The target is an SseB protein N-terminal domain-containing protein from Mycobacteriaceae, and the sequence shown may be one domain of it: MKLVDNTIVRAAVASFAAQPNQATALEVLRSCMFGDLLLDTTGSDAPTSTGFAPGARLQIGRGTGPDGKGALLAFTRNEEIARLHPPGTATMSLVNPATDVLELAKSQQDAWLYIDPAGPTCAVSAAEIDFALRNPNNEALKTATVDFNAGRIDRQAVLDLLRQDGPLLLGVDETSQPGKVGFRATGMPDGSPGLFAFTSAPEVVAHNVADAVMASTTEKVIEIARDQGYSGLVINPRGPYLAVTLAELNA
The binder is a 66-residue minibinder, and its starting sequence is: MVISLKRRIRGMLVTEEEFEDEDGDRYIFITIDFEDEEIPLEKVNEIIRIVLKEFFEELKELEKEE

Computed backbone of the complex, before any changes:
């Protein structure tokens, strides 16, 4: 059974709807950097076993954004689609990676995205979507970190991903000392310094809203950590997080 | 009231329609008619993204005329 139930995005949206502010909006955006969302395709022709036949029609519903123009709708589960339609309507949906939904929303004129518009909802702005998408995103590492913290995969699987070079970002403090920049750091369990690192731009600013985003790679972040005397990395401190030593990474 | 806009994109007919129900709520639908194309299930998301992206770009071009 292939049911999408994005509890992480739905919880973030519910928190935003209950208390709309910058922090709850960032949590919604951060939650959309991995996982899946649904598009409402109610009213479409049903596919056959081989796909959509010639002459088939696919219909996608959109809402109205804050400026009266069209906005893309996305849904965390089928029940949220059902809420948008009269009772008893036979609904239809398409599963998409949440990041693909963001890309599609960005292609609209105003780039608004509403998540779960018939329930507790969040409107994600064009500026937020652009910020998230113009920076590299290590979706595989984020997914693996979430799965590891949930007990679905072991630590070795996550370490293997980290050993593959891929996107990794740093938060840069440009405001505390004029003319100087610094990275965000913490203590490792043994008391040695750890370098904060991030899988996406929303992860950086959810940790500290004032930070600049520095796009980098796993290999370069490990070099920075070694050169500046860090003993390890703490990835995605807003959570779920992963703490690894340079020794574990063979660095 | 129904407002309709049509464009042919990649051999598919894309229509945007807006209508208002009796409560005054407005609904916007985009319909992709596959016409002569057969779309495998595993490619439908990719094709939808490509077609809608091009459709939205054409809408943006129309609004630049104002």
């Amino acid at each position: 059974m292939k049911l999408v139930d994005n509890t992480i995005v739905r919880a973030a949206v519910a928190s935003f709807a209950a208390q709309p502010n910058q922090a709850t909006a960032l949590e919604v955006l951060r939650s959309c950097m991995f996982g899946d969302l649904l598009l409402d395709t109610t009213g479409s022709d049903a596919p056959t076993s081989t796909g959509f036949a010639p002459g088939a029609r696919l219909q996608i519903g959109r809402g109205t954004g804050p400026d009266g123009k069209g906005a893309l709708l996305a849904f965390t589960r089928n029940e949220e689609i059902a809420r948008l339609h009269p009772p008893g309507t036979a609904t239809m949906s398409l599963v998409n990676p949440a990041t693909d939904v963001l890309e599609l929303a960005k292609s609209q004129q105003d780039a608004w995205l509403y998540i779960d518009p018939a329930g507790p909802t969040c409107a994600v702005s064009a500026a937020e979507i652009d910020f998230a998408l113009r920076n590299p995103n290590n979706e595989a590492l984020k997914t693996a970190t979430v799965d590891f913290n949930a007990g679905r995969i072991d630590r070795q699987a996550v370490l293997d991903l980290l050993r593959q070079d891929g996107p990794l970002l740093l938060g840069v403090d440009e405001t505390s000392q004029p003319g100087k920049v610094g990275f965000r750091a913490t203590g490792m369990p043994d008391g040695s310094p750890g370098l904060f690192a991030f899988t996406s731009a929303p992860e950086v600013v959810a940790h500290n809203v004032a930070d600049a985003v520095m796009a980098s790679t796993t290999e370069k972040v490990i070099e920075i950590a070694r050169d500046q005397g860090y003993s390890g990395l703490v990835i995605n401190p807003r959570g779920p997080y992963l703490a690894v030593t340079l020794a574990e990474l063979n660095a | 009231m129904v407002i309709s806009l049509k464009r042919r994109i990649r051999g598919m007919l894309v229509t945007e329609e807006e209508f208002e129900d009796e409560d005054g709520d407005r609904y916007i639908f985009i319909t992709i008619d596959f016409e002569d194309e057969e779309i495998p299930l595993e490619k439908v998301n990719e094709i939808i993204r490509i077609v809608l992206k091009e459709f939205f770009e054409e809408l943006k071009e129309l609004e630049k005329e104002e």

The site on the target has three parts: a strand from R57 to T64, the loop before it (P47 to A56), and a helix carrying D100, E103, L104 and S107. The binder answers with three parts of its own. Its third strand, around I28 to D33, lies beside the target strand, and the two backbones hydrogen-bond as neighbours in a sheet. Its loop from F34 to I39 follows the target loop. Its first helix, from L41 to K60, covers F52, L58 and the target helix.

Each candidate changes one or two binder residues in the working design, the best version so far, and is compared with it. A candidate replaces the working design only if it is predicted to bind more tightly. Structures and outcomes alike are computed: they forecast how binding might shift, and no experiment has tested them.

## Candidate 1: K53D

K53 sits on the binder's helix and rests against the target's S107. The mutation K53D swaps its positive charge for a negative one. With acidic D100 and E103 on the same target helix, does the swap matter?

Predicted affinity is about level, so K53 stays. D53 still rests against S107. The lysine makes no salt bridge in this model, so there may be little charge pairing to lose.

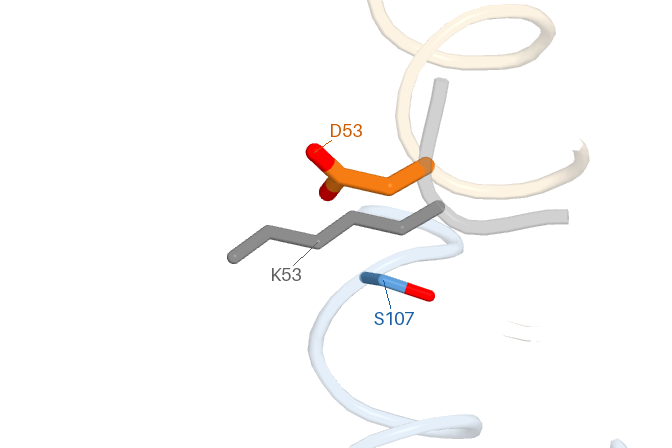
K53D beside the target's S107, with the old side chain in gray, the new one in orange and the target in blue. Throughout, dashed lines are the polar contacts of just the one model drawn; the discussion ignores those that don't recur across predictions.

## Candidate 2: I39M + E57D

I39 ends the binder's loop, and its backbone hydrogen-bonds with the backbone of the target's F52. E57, on the helix, only grazes S107. I39M brings a longer, more flexible side chain, and E57D shortens an acid. Can the loop take the change?

The pair is a poorer predicted binder, and neither mutation is kept. The backbone bond to F52 survives, while D57 loses its slight touch on S107. The contacts don't explain the loss, and the two mutations can't be separated here.

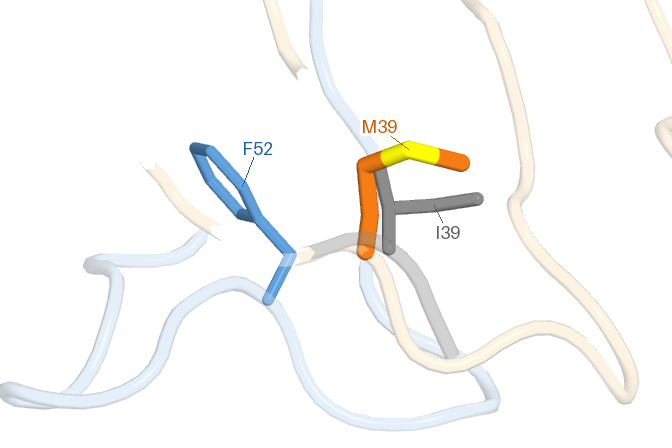
I39M near the target's F52.

## Candidate 3: E63D

E63 lies near the end of the binder's helix, just brushing the target's Q109. E63D keeps the charge on a shorter side chain. Is there anything to gain at this edge?

Binding is predicted to be essentially unchanged, and E63 remains. D63 does form a salt bridge with the target's K69, but a lone charge pair at the rim may add little.

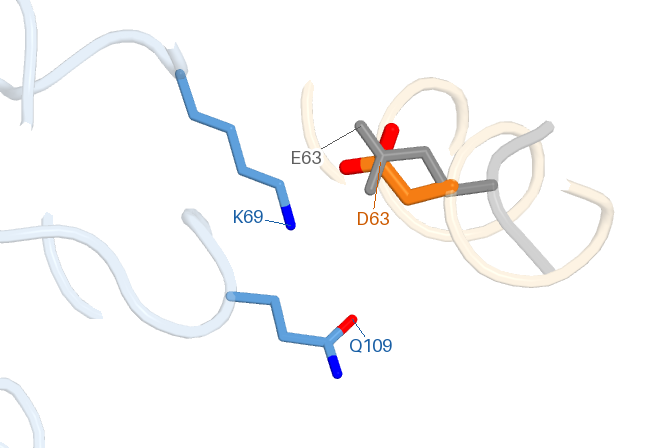
E63D near the target's K69 and Q109.

## Candidate 4: E63Q

The same residue is tried again, with the same faint touch on the target's Q109. E63Q keeps the size and removes the charge. Does the charge itself count?

Apparently not: the candidate is predicted to bind about as tightly as the working design, which stands. Q63 has no lasting contact with the target. A residue that contributes so little can probably lose its charge cheaply.

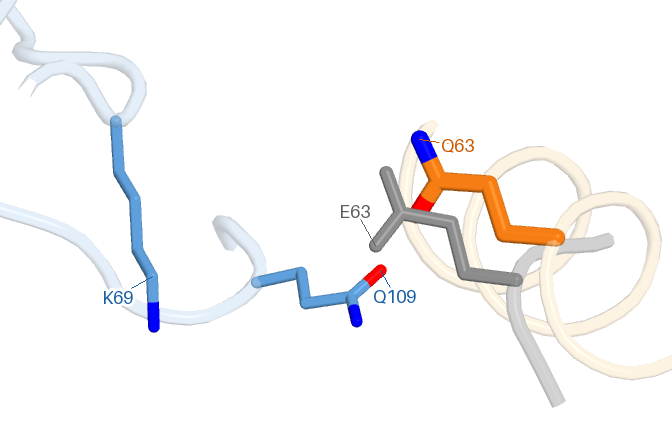
E63Q near the target's K69 and Q109.

## Candidate 5: D33S

D33 closes the binder's third strand and lies against the target's R57, an acid beside a base. D33S leaves a small, neutral side chain. How much does the strand's end depend on that acid?

Enough to show: D33S is predicted to weaken binding, and D33 stays. S33 makes only light contact with G55, A56 and R57. The likely reason is the lost attraction between opposite charges.

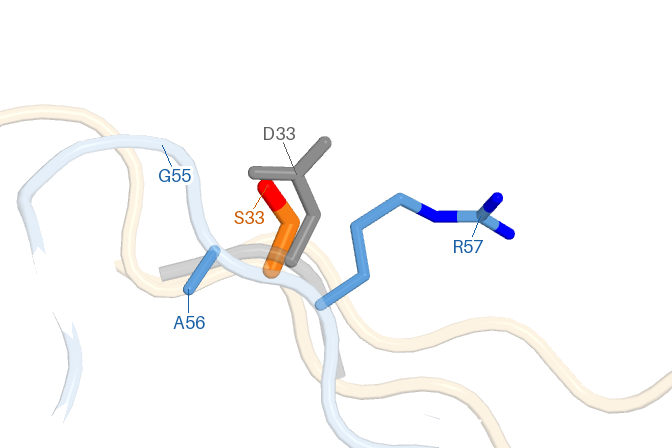
D33S near the target's G55, A56 and R57.

## Candidate 6: F29W

F29, on the binder's third strand, covers the target's Q59 and G61. F29W offers a larger aromatic surface. Does more reach mean more grip?

Predicted affinity hardly moves, and F29 is retained. W29 does spread further, touching D40, Q59, I60, G61 and H85, while R49 on the binder's helix loses its packing against D100. Several of the new neighbours are polar or charged, so the extra greasy surface may earn little.

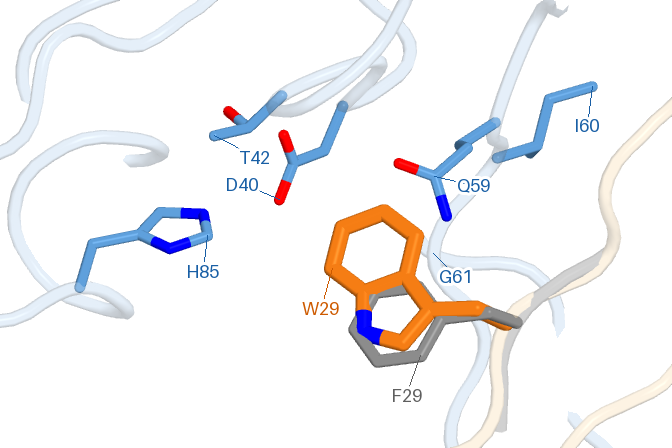
F29W among the target's D40, T42, Q59, I60, G61 and H85.

## Candidate 7: E35F

E35 is in the binder's loop, where its backbone hydrogen-bonds with the backbone of the target's G55. E35F replaces a charged side chain with a large aromatic one. Could the ring find something to hold?

It doesn't, and the candidate is predicted to bind more weakly; E35 is kept. The backbone bond to G55 persists, but F35's ring gains no listed partner. Across the interface, R49 loses its salt bridge with the target's D100, which may contribute, though the contacts don't settle the cause.

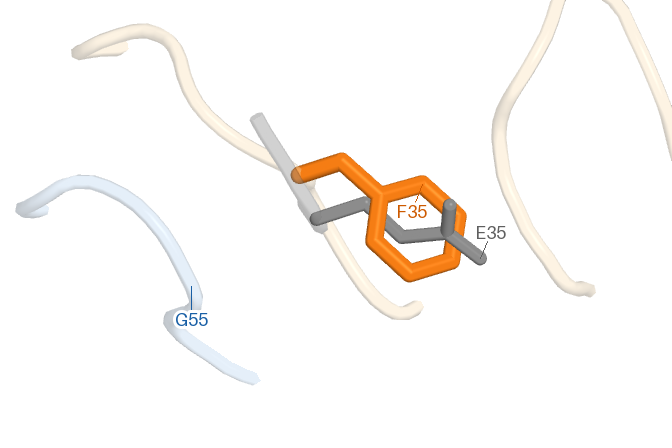
E35F near the target's G55.

## Candidate 8: E37A

E37, also in the loop, skims the target's F52, A53 and P54. E37A trims the side chain almost to nothing. Is the glutamate doing any work?

Little, it seems, since predicted binding stays level and the working design is unchanged. A37 skims the same three residues. A side chain with such light contact probably has little to lose.

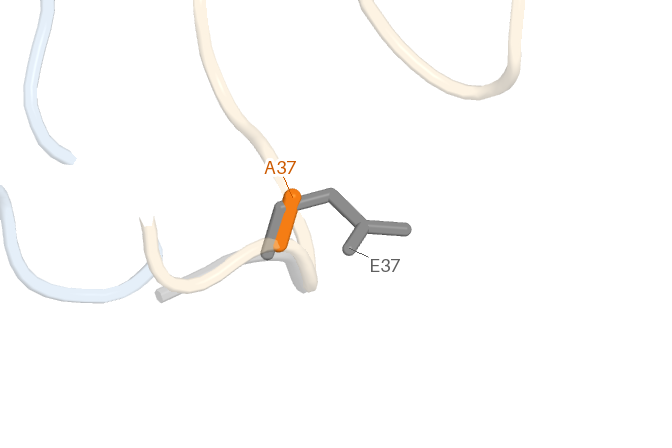
E37A in the binder's loop, with no target residue close enough to be drawn.

## Candidate 9: E38D + L41W

E38 rests against the target's P54. L41, at the start of the binder's helix, sits in a greasy patch made by P47, G51 and F52. E38D shortens the acid, and L41W puts a broad aromatic ring in the patch. Will the ring fit?

It fits, yet predicted affinity is roughly the same, and neither mutation is carried forward. D38 keeps P54. W41 keeps the patch, reaches T50, and adds hydrogen bonds to the backbones of S49 and T50. Leucine may already fill the patch well enough.

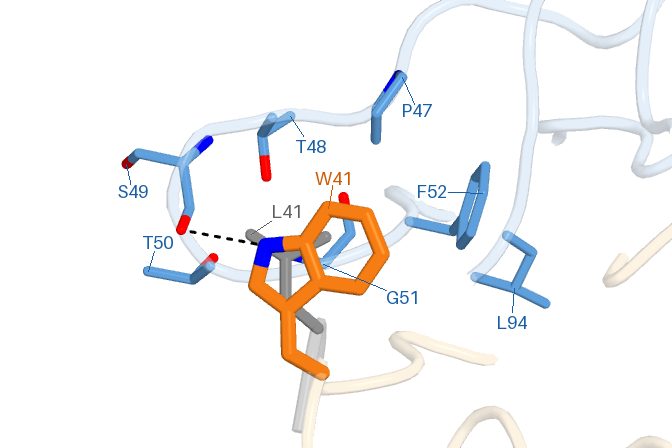
L41W among the target's P47, T48, S49, T50, G51, F52 and L94.

## Candidate 10: F56Y + E63I

F56, far along the binder's helix, covers the target's R62, S107 and Q108, while E63 brushes Q109. F56Y adds a hydroxyl to the ring, and E63I turns the acid greasy. Does a polar touch help among polar neighbours?

The predicted result is a draw, so both original residues stay. Y56 hydrogen-bonds to R62 and still covers S107 and Q108, while I63 holds nothing steadily. Tyrosine keeps the aromatic ring, which may be what this spot mostly uses.

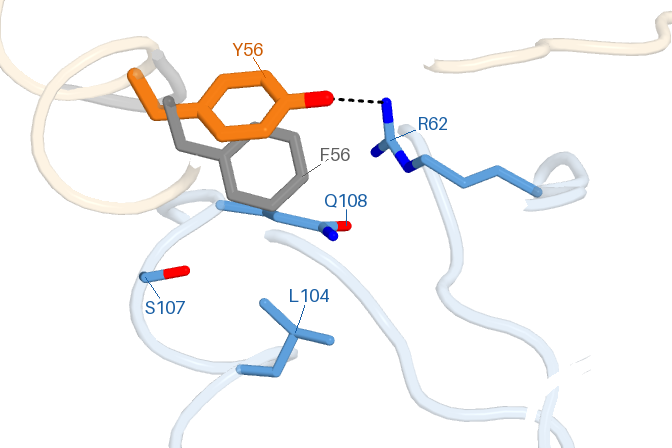
F56Y near the target's R62, L104, S107 and Q108.

## Candidate 11: E16T + I32Y

E16, on the binder's second strand, forms a salt bridge with the target's R62. I32, on the third strand, bonds backbone to backbone with L58. E16T removes the charge, and I32Y places a bulky ring in the strand. Can the pairing of strands absorb both?

No: this is a much poorer predicted binder, and both mutations are dropped. T16 has no lasting partner, and the backbone of Y32 now pairs with G55 instead of L58. The contacts of I30 with R62, T31 with Q59 and D33 with R57 vanish too. The binder seems to sit differently, perhaps because tyrosine is too big here, but the lost salt bridge could share the blame.

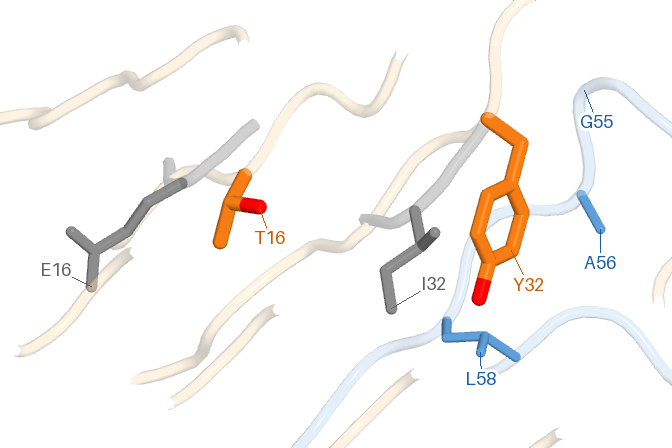
I32Y and E16T, with the old binder laid onto the new pose, near the target's G55, A56 and L58.

## Candidate 12: F29N + I30V

F29 covers the target's Q59 and G61. Next to it, I30 bonds backbone to backbone with I60 and lies against R62. F29N exchanges an aromatic ring for a small polar side chain, and I30V trims a greasy one slightly. Is giving up that much surface a mistake?

The pair is predicted to bind more tightly, and both mutations enter the working design. N29 hydrogen-bonds to Q59, and V30 keeps both contacts of I30. A polar residue facing polar Q59 is a plausible reason, but the two mutations arrive together, so neither can claim the gain.

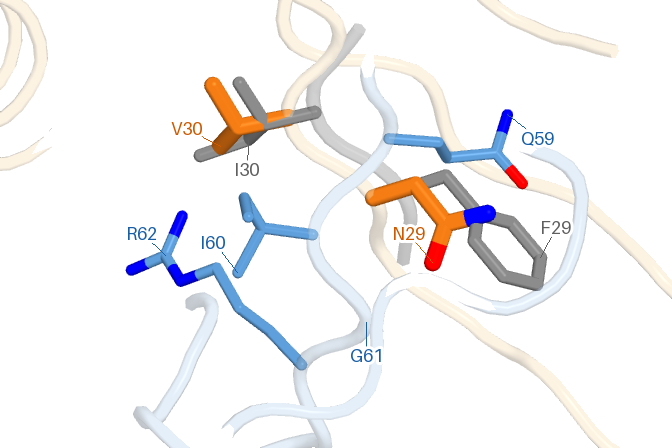
I30V and F29N near the target's Q59, I60, G61 and R62.

## Candidate 13: K53D

K53D returns, now in the new working design, where K53 forms a salt bridge with the target's E103 as well as resting against S107. Does the new setting change the answer?

This time there is a predicted loss, and K53 stays. D53 still meets S107, but the salt bridge is gone, and R49 loses its own with D100. Placing a negative charge near target acids likely costs more once the lysine is paired with one.

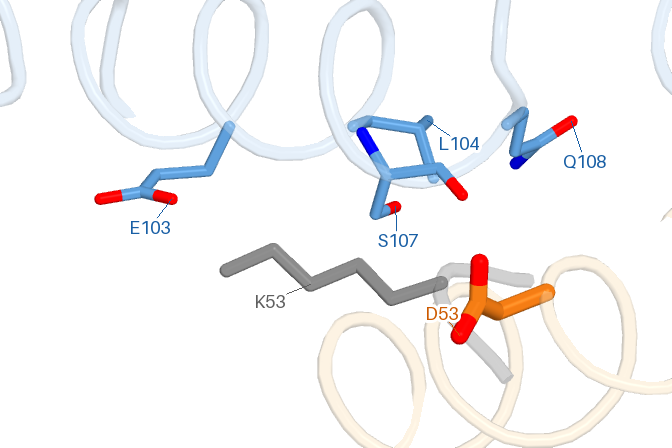
K53D near the target's E103, L104, S107 and Q108.

## Candidate 14: I39M

Here I39M comes alone, without a partner mutation. The backbone of I39 still bonds with that of the target's F52. Was methionine the trouble in the earlier pair?

Very likely at least in part, because I39M by itself is predicted to weaken binding greatly. The working design keeps I39. The bond to F52 holds once more, but F56, L59 and K60 on the binder's helix lose contacts with S107 and Q109. Methionine's longer, unbranched shape may suit this turn badly, though the contacts at F52 don't show it.

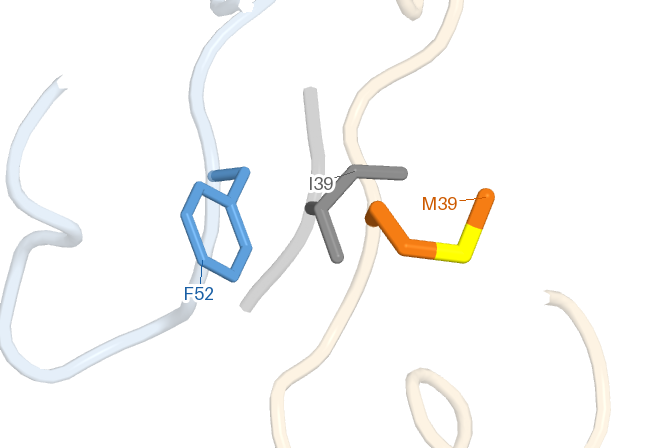
I39M near the target's F52.

## Candidate 15: N29E

N29, a recent arrival, hydrogen-bonds to the target's Q59. N29E is longer and negatively charged. Will any polar side chain do?

Evidently not this one: predicted affinity is lower, and N29 remains. E29 still lies against Q59 but without the hydrogen bond, and the helix's L59, K60 and E63 lose contacts around S107 and Q109. The missing bond is a likely part of the cause.

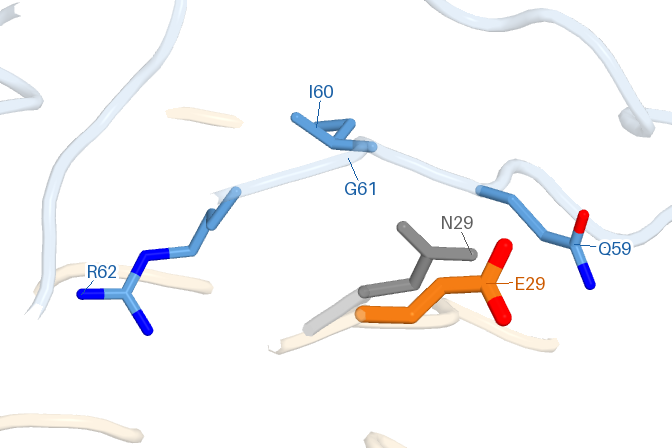
N29E near the target's Q59, I60, G61 and R62.

## Candidate 16: I28S

I28 begins the paired stretch of the binder's strand. Its backbone bonds with that of the target's R62, and its side chain lies against K69 and G70. I28S gives up that greasy contact for a small polar group. Is it a price worth paying?

The candidate is a better predicted binder, and I28S joins the working design. S28 keeps the backbone bond but lets go of K69 and G70. On the helix, R49 trades D100 for E103, another acid. An oily side chain beside a charged lysine may have been a poor match.

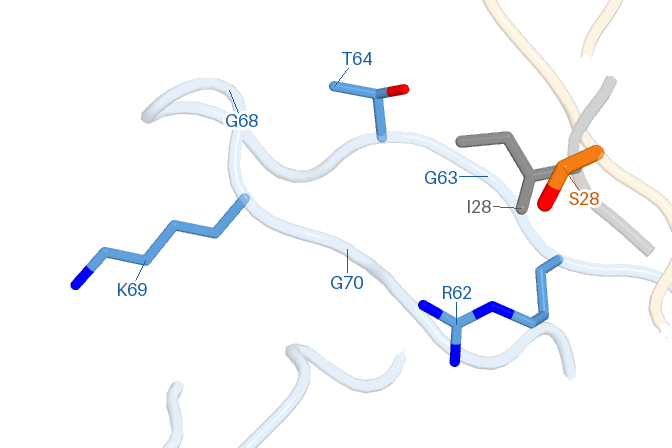
I28S near the target's R62, G63, T64, G68, K69 and G70.

## Candidate 17: E37L + I39V

E37 skims the target's F52, A53 and P54, and the backbone of I39 bonds with that of F52. E37L makes the first greasy, and I39V shortens the second while keeping its branched shape. Is position 39 fussy about every change?

Seemingly not, as predicted binding is on a par with before; still, neither mutation is adopted. L37 skims the same residues, and V39 keeps the backbone bond. Valine closely resembles isoleucine, which probably explains the tolerance.

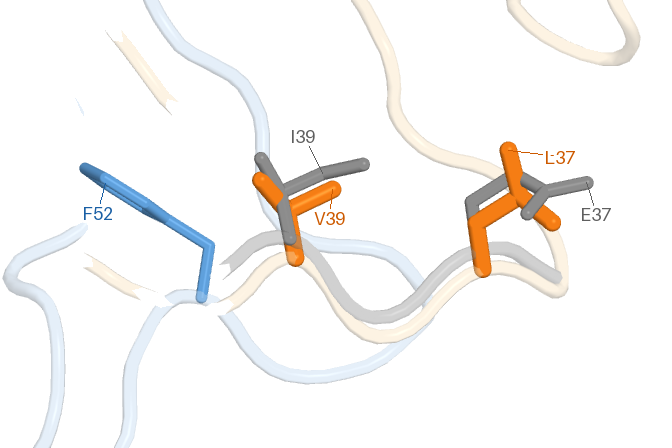
I39V and E37L near the target's F52.

## Candidate 18: T31I

T31, mid-strand, lies against the target's R57 and hydrogen-bonds to Q59. T31I gives up that bond for a greasier side chain. Which counts for more?

Neither wins: the candidate is predicted to bind about equally well, and T31 stays. I31 touches both R57 and Q59, so the added packing may offset the lost hydrogen bond.

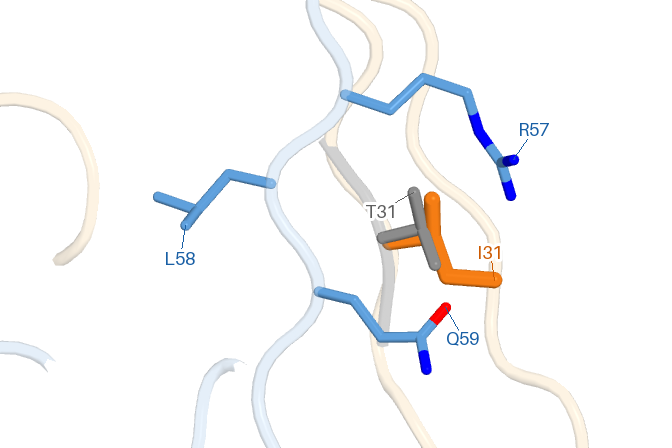
T31I near the target's R57, L58 and Q59.

## The design that results

The best design carries three mutations from the start, I28S, F29N and I30V, and is predicted to bind more tightly than the starting design: MVISLKRRIRGMLVTEEEFEDEDGDRYSNVTIDFEDEEIPLEKVNEIIRIVLKEFFEELKELEKEE

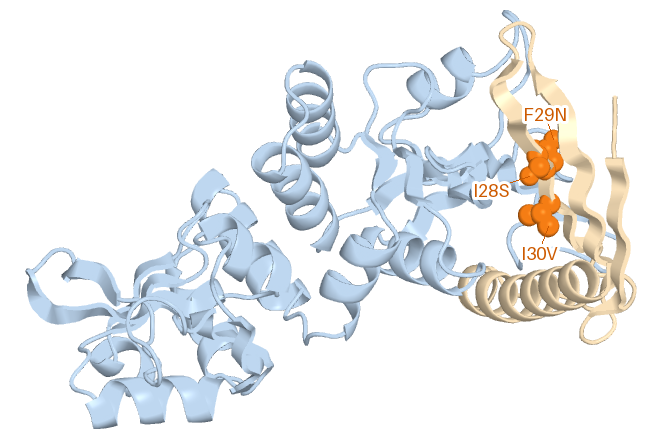
The whole final complex, with the target in pale blue, the binder in pale orange and the side chains that differ from the start as orange spheres.

## What this target wants

The predictions favor a binder strand that pairs cleanly with the target's R57 to T64. Positions 28, 30 and 32 supply backbone bonds to R62, I60 and L58. Serine is favored at 28, near K69. At 29, the pair containing asparagine does well and glutamate does not, although the final model shows N29 resting against Q59 without the hydrogen bond. Valine suits 30, with its share of the gain unresolved. A bulky residue at 32 looks risky, though it was only tried alongside E16T.

Charge should complement the target. An acid at 33 suits R57, while bases at 49 and 53 suit D100 and E103; an acid at 53 ranges from harmless to harmful.

Greasy side chains belong at 34, 41, 44 and 48, over F52, L58 and their neighbours, and an aromatic ring serves at 56. In the loop, a branched side chain at 39 is favored over methionine, and a large ring at 35 is best avoided. Positions 37 and 63 tolerate what was tried, so they offer freedom rather than grip.